A glutamate in a loop of HicA, the toxin of a Bacteroidota toxin-antitoxin pair, offers a charged carboxylate amid the largely nonpolar side chains of the site addressed here by a 125-residue nanobody. All structures and binding effects that follow are computed, and none has been measured.

The target sequence is: MIKNTSIFLSKVEDIFSEAGYTLRYEKGNFKAGYCLLKDTKVVIVNKYFNTENRIHCLIDLIKALEIDPKRLSEKSQKLLNEIFN

The starting nanobody, numbered sequentially rather than by an antibody scheme, is: EVQLVESGGGLVEAGGSLRLSCVASGLTPEGYATAWFRQVPGQEREFVSHISGSGRLTYYADSVKGRFTISRDNAKNAMYLQMNELKPDDTAVYYCAAYVLRLGSGGVYFVRTFWGQGTQVTVSS

Modelled complex:
Amino acid sequence: MIKNTSIFLSKVEDIFSEAGYTLRYEKGNFKAGYCLLKDTKVVIVNKYFNTENRIHCLIDLIKALEIDPKRLSEKSQKLLNEIFN
Amino acid sequence: EVQLVESGGGLVEAGGSLRLSCVASGLTPEGYATAWFRQVPGQEREFVSHISGSGRLTYYADSVKGRFTISRDNAKNAMYLQMNELKPDDTAVYYCAAYVLRLGSGGVYFVRTFWGQGTQVTVSS
Repeated sequence: MIKNTSIFLSKVEDIFSEAGYTLRYEKGNFKAGYCLLKDTKVVIVNKYFNTENRIHCLIDLIKALEIDPKRLSEKSQKLLNEIFN
Repeated sequence: EVQLVESGGGLVEAGGSLRLSCVASGLTPEGYATAWFRQVPGQEREFVSHISGSGRLTYYADSVKGRFTISRDNAKNAMYLQMNELKPDDTAVYYCAAYVLRLGSGGVYFVRTFWGQGTQVTVSS
């Protein structure tokens, strides 16, 4: 699934951006999270996570959220399908 | 307390059909996405199918596309896997999973995955 972890993380982050989420890396004693504030789509990831853990938590969020593939670029639609397989 | 209970497994001849059910308790209907996975002893768990909380988005592993259909009935807080044209290679323990956003400290939601105990599907040749 992952050939280049840093490049793969960037492609996963693009899914969130294209779906209208703001992605922020914050220091703290929390696992990756999701914050919905007054119709604001903000995703907060622990800044202390290494690349692999960042990818894993973002993939978990993708599976839990209802991201409409029709709003994504073709590249991101392909990646979204690969994430579920 | 969250519980997922699978049912509907059994022994079936190749080419037959089975319908698996997964009933959730302790979760708000529509507020979680769900998936089916399967596992053969000594092998890693394999993705089968996924359905979004609304039921509008579905995904299937290539090995089951066209034969399996995932669905949900939010009035019953249940999801289903209709398995048609079963093959011996479909023999496995099938698990349902729920992906749930849980409120943690500081107002931040986290993904928590809940699993059922599994139901055996055996397809005879």

That glutamate, E66, accepts hydrogen bonds from S52 and S54 in the binder's CDR2. The binder's F47, H50 and Y59 gather around target F84, while CDR3 covers the target helix from D60 to A64 and reaches the strand at G33 and Y34. Each candidate carries replacements in the working design, the best nanobody so far.

The S54→Y + Y59→F candidate is predicted to perform far worse than the starting design. It yields no reliable pose, so its new contacts are unknown. A bulky ring may not fit where S54 bonds to target E66, and phenylalanine strips the hydroxyl from the ring lying on target F84. Either could be responsible.

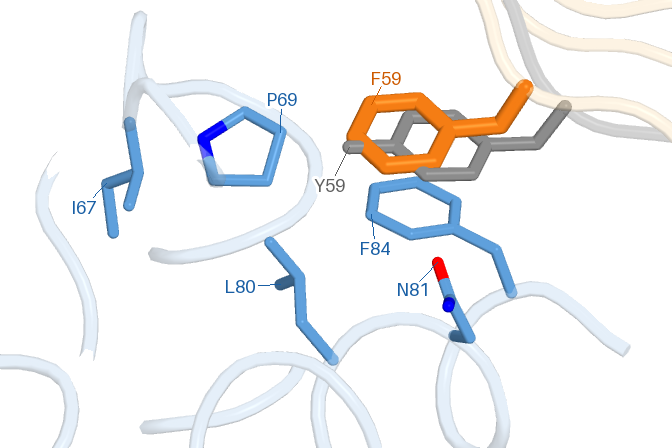
Y59→F is shown near target P69, L80 and F84, with the old side chain gray, the new one orange and target residues blue. Each close-up shows one of several predicted models, with close polar atoms joined by dashes; the text follows the consensus of the predictions, so the two can differ.

S52→H + Y99→I appears to impair predicted binding severely, and the model cannot place the complex with confidence. Histidine may be too large to reproduce the hydrogen bond from S52 to target E66. In CDR3, isoleucine lacks the broad ring that Y99 lays over target K63 and A64.

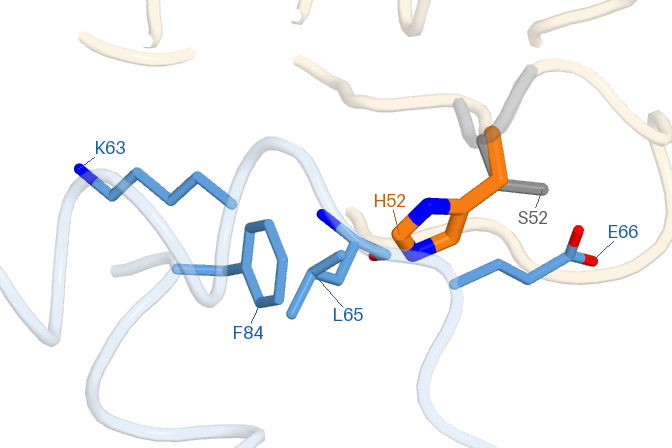
S52→H is shown beside target K63, L65 and E66.

With L101→S + F110→Y, the nanobody is expected to bind much more loosely than the working design. In CDR3, S101 gives up leucine's contact with target A64 and instead touches and hydrogen-bonds to target Y34. Position 110 only grazes target A32 and G33 with either ring. Binder H50 gains a bond to the target K63 backbone, but the new polar contacts seemingly cannot repay the lost nonpolar packing.

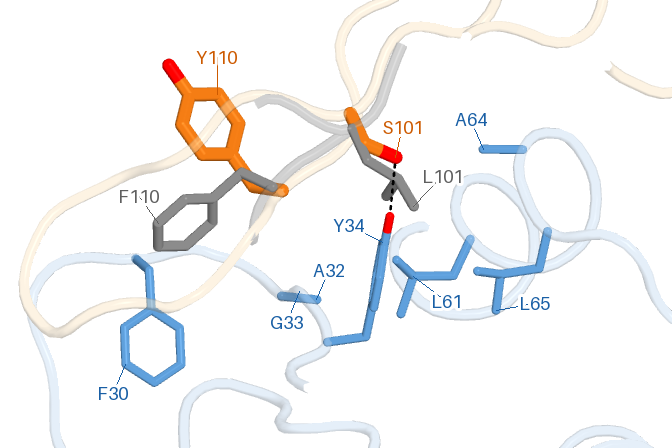
L101→S and F110→Y are shown with target A32, G33, Y34 and A64.

Set against the working design, Y59→I + V111→N is computed to be far worse. No trustworthy pose emerges. V111 rests on the target helix at D60, L61 and A64, where an amide would plausibly be costly to bury, and isoleucine at 59 removes an aromatic partner of target F84.

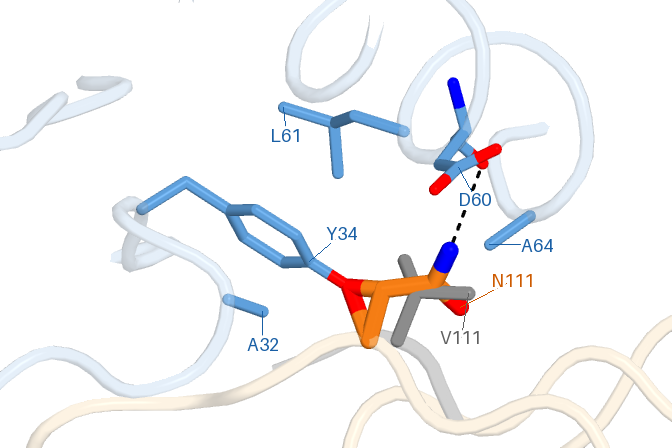
V111→N is shown against target D60, L61 and A64.

The G53→P + L101→N form performs worse than the working design in the prediction. P53 makes fuller contact with target E66, but binder S52 stops packing there. N101 only brushes target L61, A64 and L65, although binder A33 now meets A64. As with serine, a polar residue at 101 seems a poor substitute for leucine, though proline may share the blame.

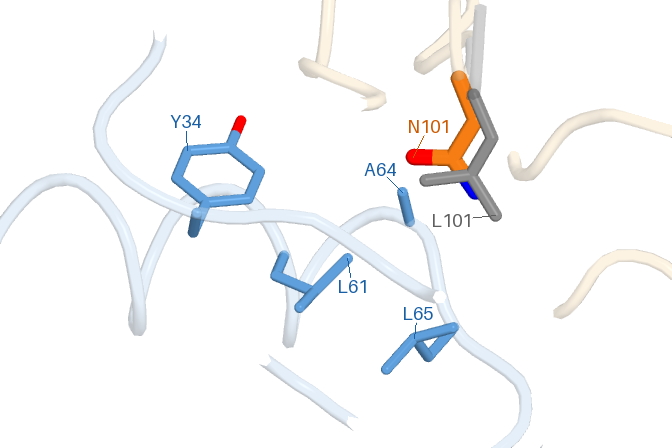
L101→N is shown near target L61, A64 and L65.

S52→G + F110→S appears to weaken modelled binding. Glycine has no hydroxyl, so the hydrogen bond from position 52 to target E66 disappears, and S110 loses phenylalanine's faint contact with target A32 and G33. The lost bond is the more obvious cost, but the pairing leaves that an inference.

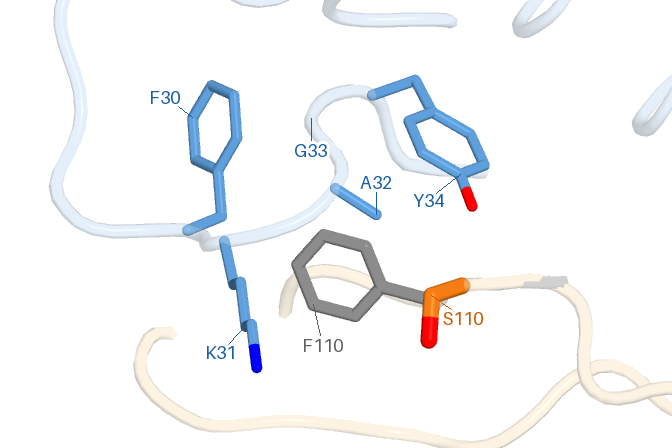
F110→S is shown beside target F30, A32 and G33.

With G31→T + V108→L, the nanobody is predicted to bind more tightly, and it becomes the working design. Position 31 in CDR1 makes no lasting target contact before or after. Valine at 108 touches target G33, whereas the longer leucine reaches target Y34 and L36, and binder Y109 picks up target L37. Wider nonpolar coverage is a plausible reason, even though binder F47 lets go of target N85.

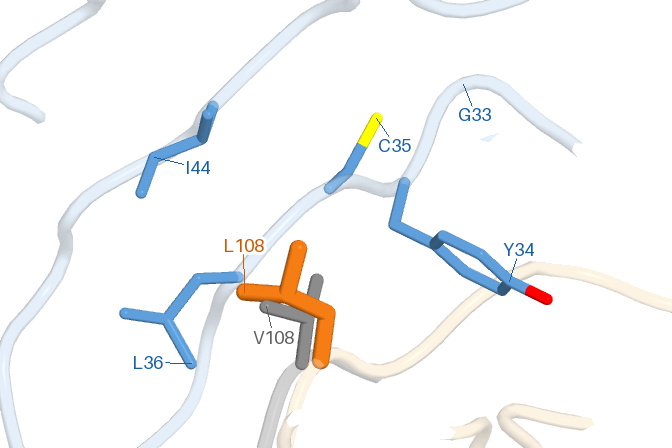
V108→L is shown with target G33, Y34 and L36.

Relative to this new working design, Y59→F + L101→S is computed to be far worse. F59 lies against target P69 and L80 as well as F84. S101 again bonds to target Y34, abandoning target L37 and A64, and binder V111 loses target D60. Although binder Y109 and F110 gain contacts, the result fits a need for leucine at 101, for the hydroxyl at 59, or both.

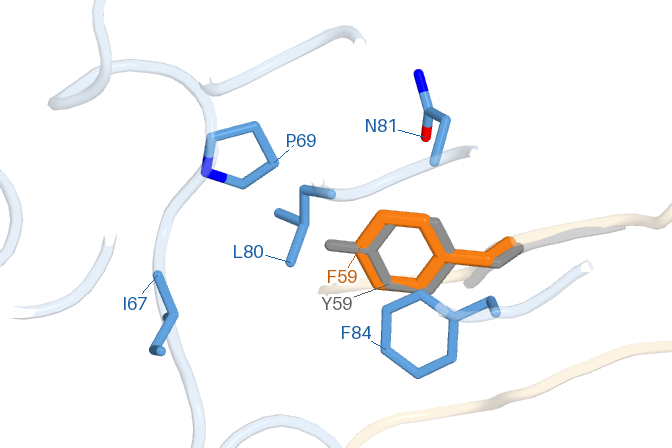
Y59→F is shown among target P69, L80, N81 and F84.

Against the target, the H50→I + L108→Q form is predicted to perform far worse than the working design. Its position on HicA is too uncertain to interpret. Isoleucine removes the ring that H50 sets against target K63 and F84, while glutamine brings a polar amide to where leucine meets target Y34 and L36.

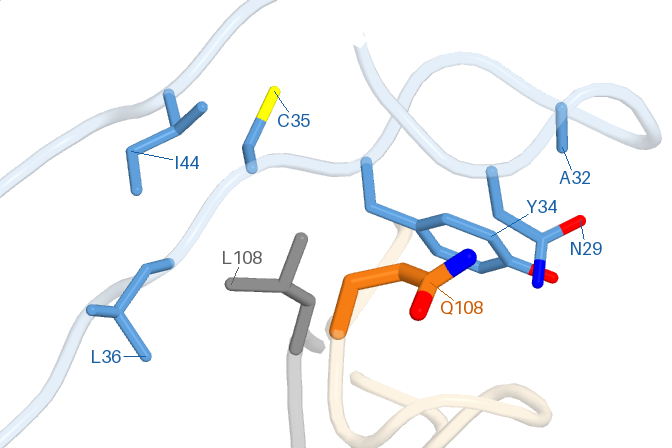
L108→Q, laid onto the earlier design's pose, is shown near target Y34, L36 and I44.

L108→I + V111→P appears to improve predicted binding, and both replacements join T31 in the working design. Position 108 shifts from target Y34 and L36 to G33 and I44. P111 keeps target D60 and L61 but releases A64. Binder Y109 gains a main-chain hydrogen bond with target Y34, and binder L101 and F47 reach target L65 and N85, respectively. Proline and a β-branched isoleucine both restrict the backbone, and together they may hold CDR3 in register with the target strand.

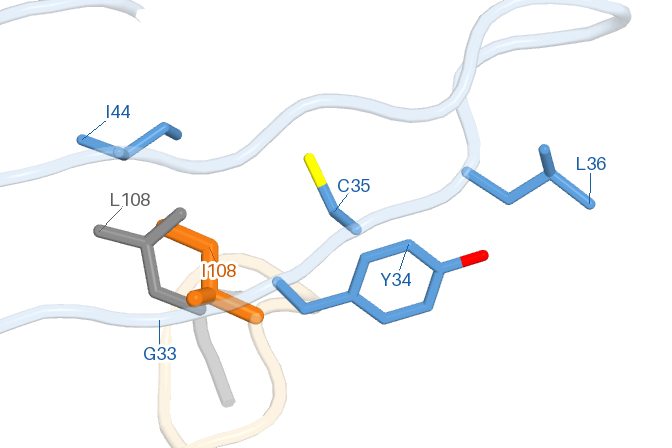
L108→I is shown with target G33, Y34, L36 and I44.

With Y59→V + Y99→L, the nanobody is expected to be a much looser binder than the working design. V59 retains target F84 but loses N81, and L99 retains target K63 but loses A64. Each aliphatic side chain covers only part of what tyrosine spans, which suggests that hydrophobicity alone is insufficient at one or both positions.

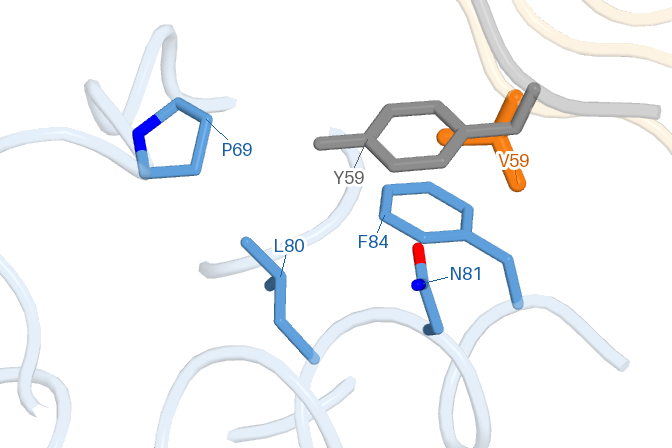
Y59→V is shown beside target N81 and F84.

Compared with the working design, L57→N + I108→L is computed to be about equivalent, and it is not kept. L57 rests on target E66 and P69; asparagine keeps P69 and hydrogen-bonds to E66 and the target I67 backbone. L108 exchanges target G33 for C35 while holding I44. The new hydrogen bonds may only repay the cost of taking water away from the amide.

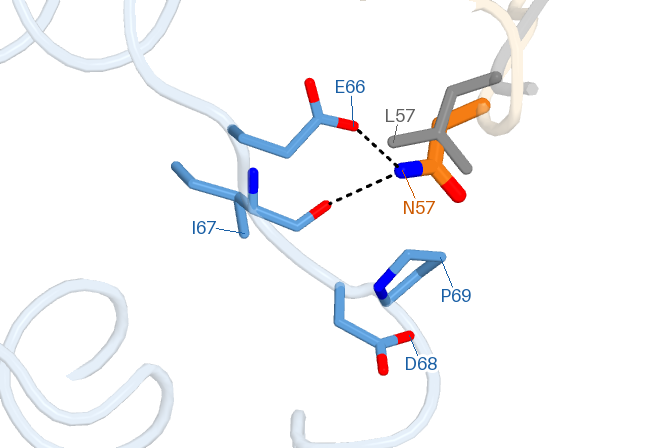
L57→N is shown near target E66, I67 and P69.

The I108→L + Y109→E form is predicted to perform worse than the working design. L108 keeps target G33 and I44 and adds C35. E109 preserves the main-chain bond to target Y34 but no longer packs against that residue, and binder L101 loses target L65. Backbone pairing thus seems to be only part of what tyrosine supplies at 109.

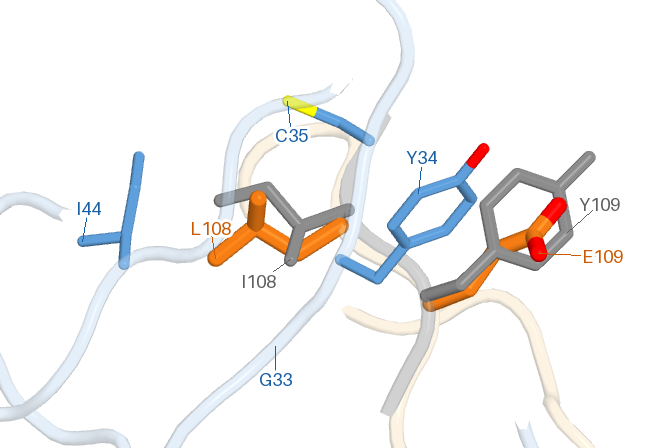
I108→L and Y109→E are shown with target G33, Y34, C35 and I44.

Y99→F + I108→L appears to impair modelled binding. F99 covers target K63 and A64 just as tyrosine does, L108 trades target G33 for C35, and binder H50 gains a bond to the target K63 backbone. These contacts do not explain the decline, though the missing hydroxyl at 99 may matter.

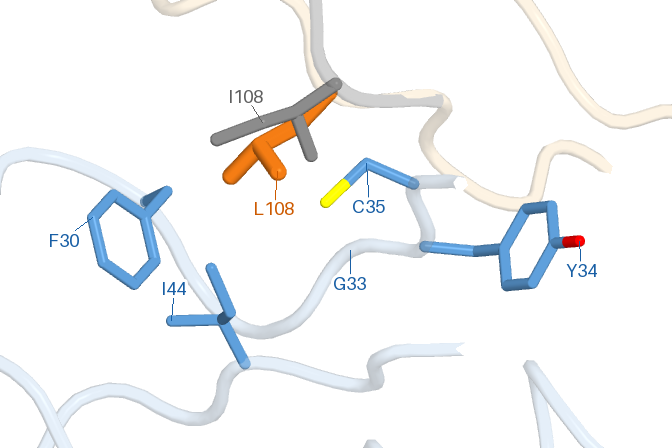
I108→L is shown beside target G33, C35 and I44.

With H50→V + S54→Y, the nanobody is predicted to bind far more loosely than the working design. The model settles on no dependable arrangement. Valine shortens the side chain that meets target F84, and tyrosine again displaces a serine bonded to target E66. Both Y54 candidates fare badly, consistent with crowding at the glutamate, although neither isolates that replacement.

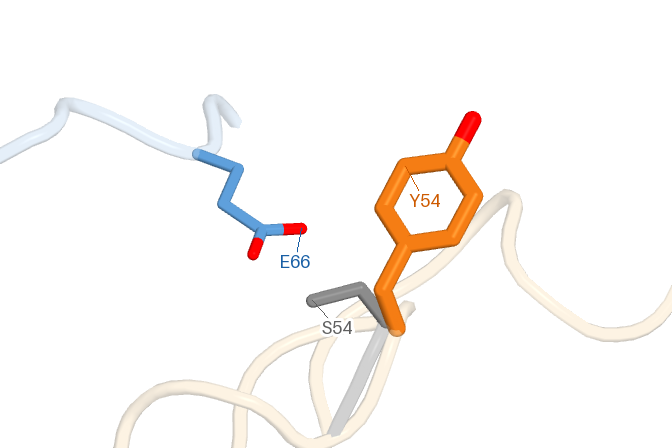
S54→Y, laid onto the earlier design's pose, is shown with target E66.

Set beside the working design, I108→L + F110→K is computed to be about equal, and it is not adopted. F110 now lies on target F30, A32 and G33, which lysine merely skims. L108 spreads over target F30, Y34 and C35 in addition to G33 and I44, perhaps making up for the lost ring.

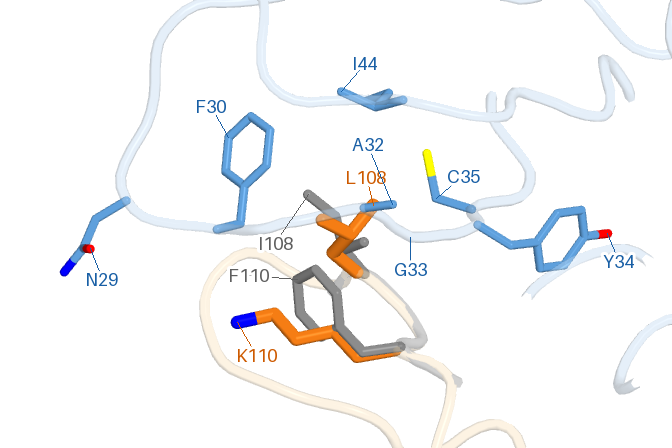
I108→L and F110→K are shown with target F30, A32, G33, C35 and I44.

The best design overall carries G31→T + V108→I + V111→P. It is predicted to bind better than the start, with a confidently modelled interface.

Its sequence is: EVQLVESGGGLVEAGGSLRLSCVASGLTPETYATAWFRQVPGQEREFVSHISGSGRLTYYADSVKGRFTISRDNAKNAMYLQMNELKPDDTAVYYCAAYVLRLGSGGIYFPRTFWGQGTQVTVSS

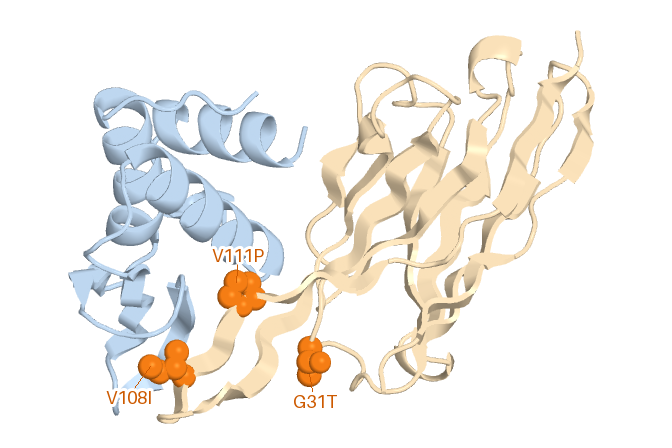
The whole final complex is shown with the target pale blue, the binder pale orange and the side chains that differ from the start as orange spheres.

Because replacements come in pairs, preferences at single positions remain inferences. In CDR2, the predictions favor small hydrogen-bond donors, S52 and S54, at target E66, with leucine or asparagine tolerated at 57. Around target F84 they favor keeping the rings of binder H50 and Y59, alongside framework F47. Over the target helix and adjoining L65, they favor tyrosine at 99, leucine at 101 and a compact nonpolar residue at 111, with proline doing best in company with I108. Along the target strand, they favor isoleucine or leucine at 108 and a tyrosine at 109 that both pairs with and lies against target Y34; position 110 seems more forgiving.

The predictions disfavor bulk or a lost hydroxyl at the two serines, smaller side chains at 50, 59 and 99, and polar residues at 101 or 111, even where a new hydrogen bond is on offer.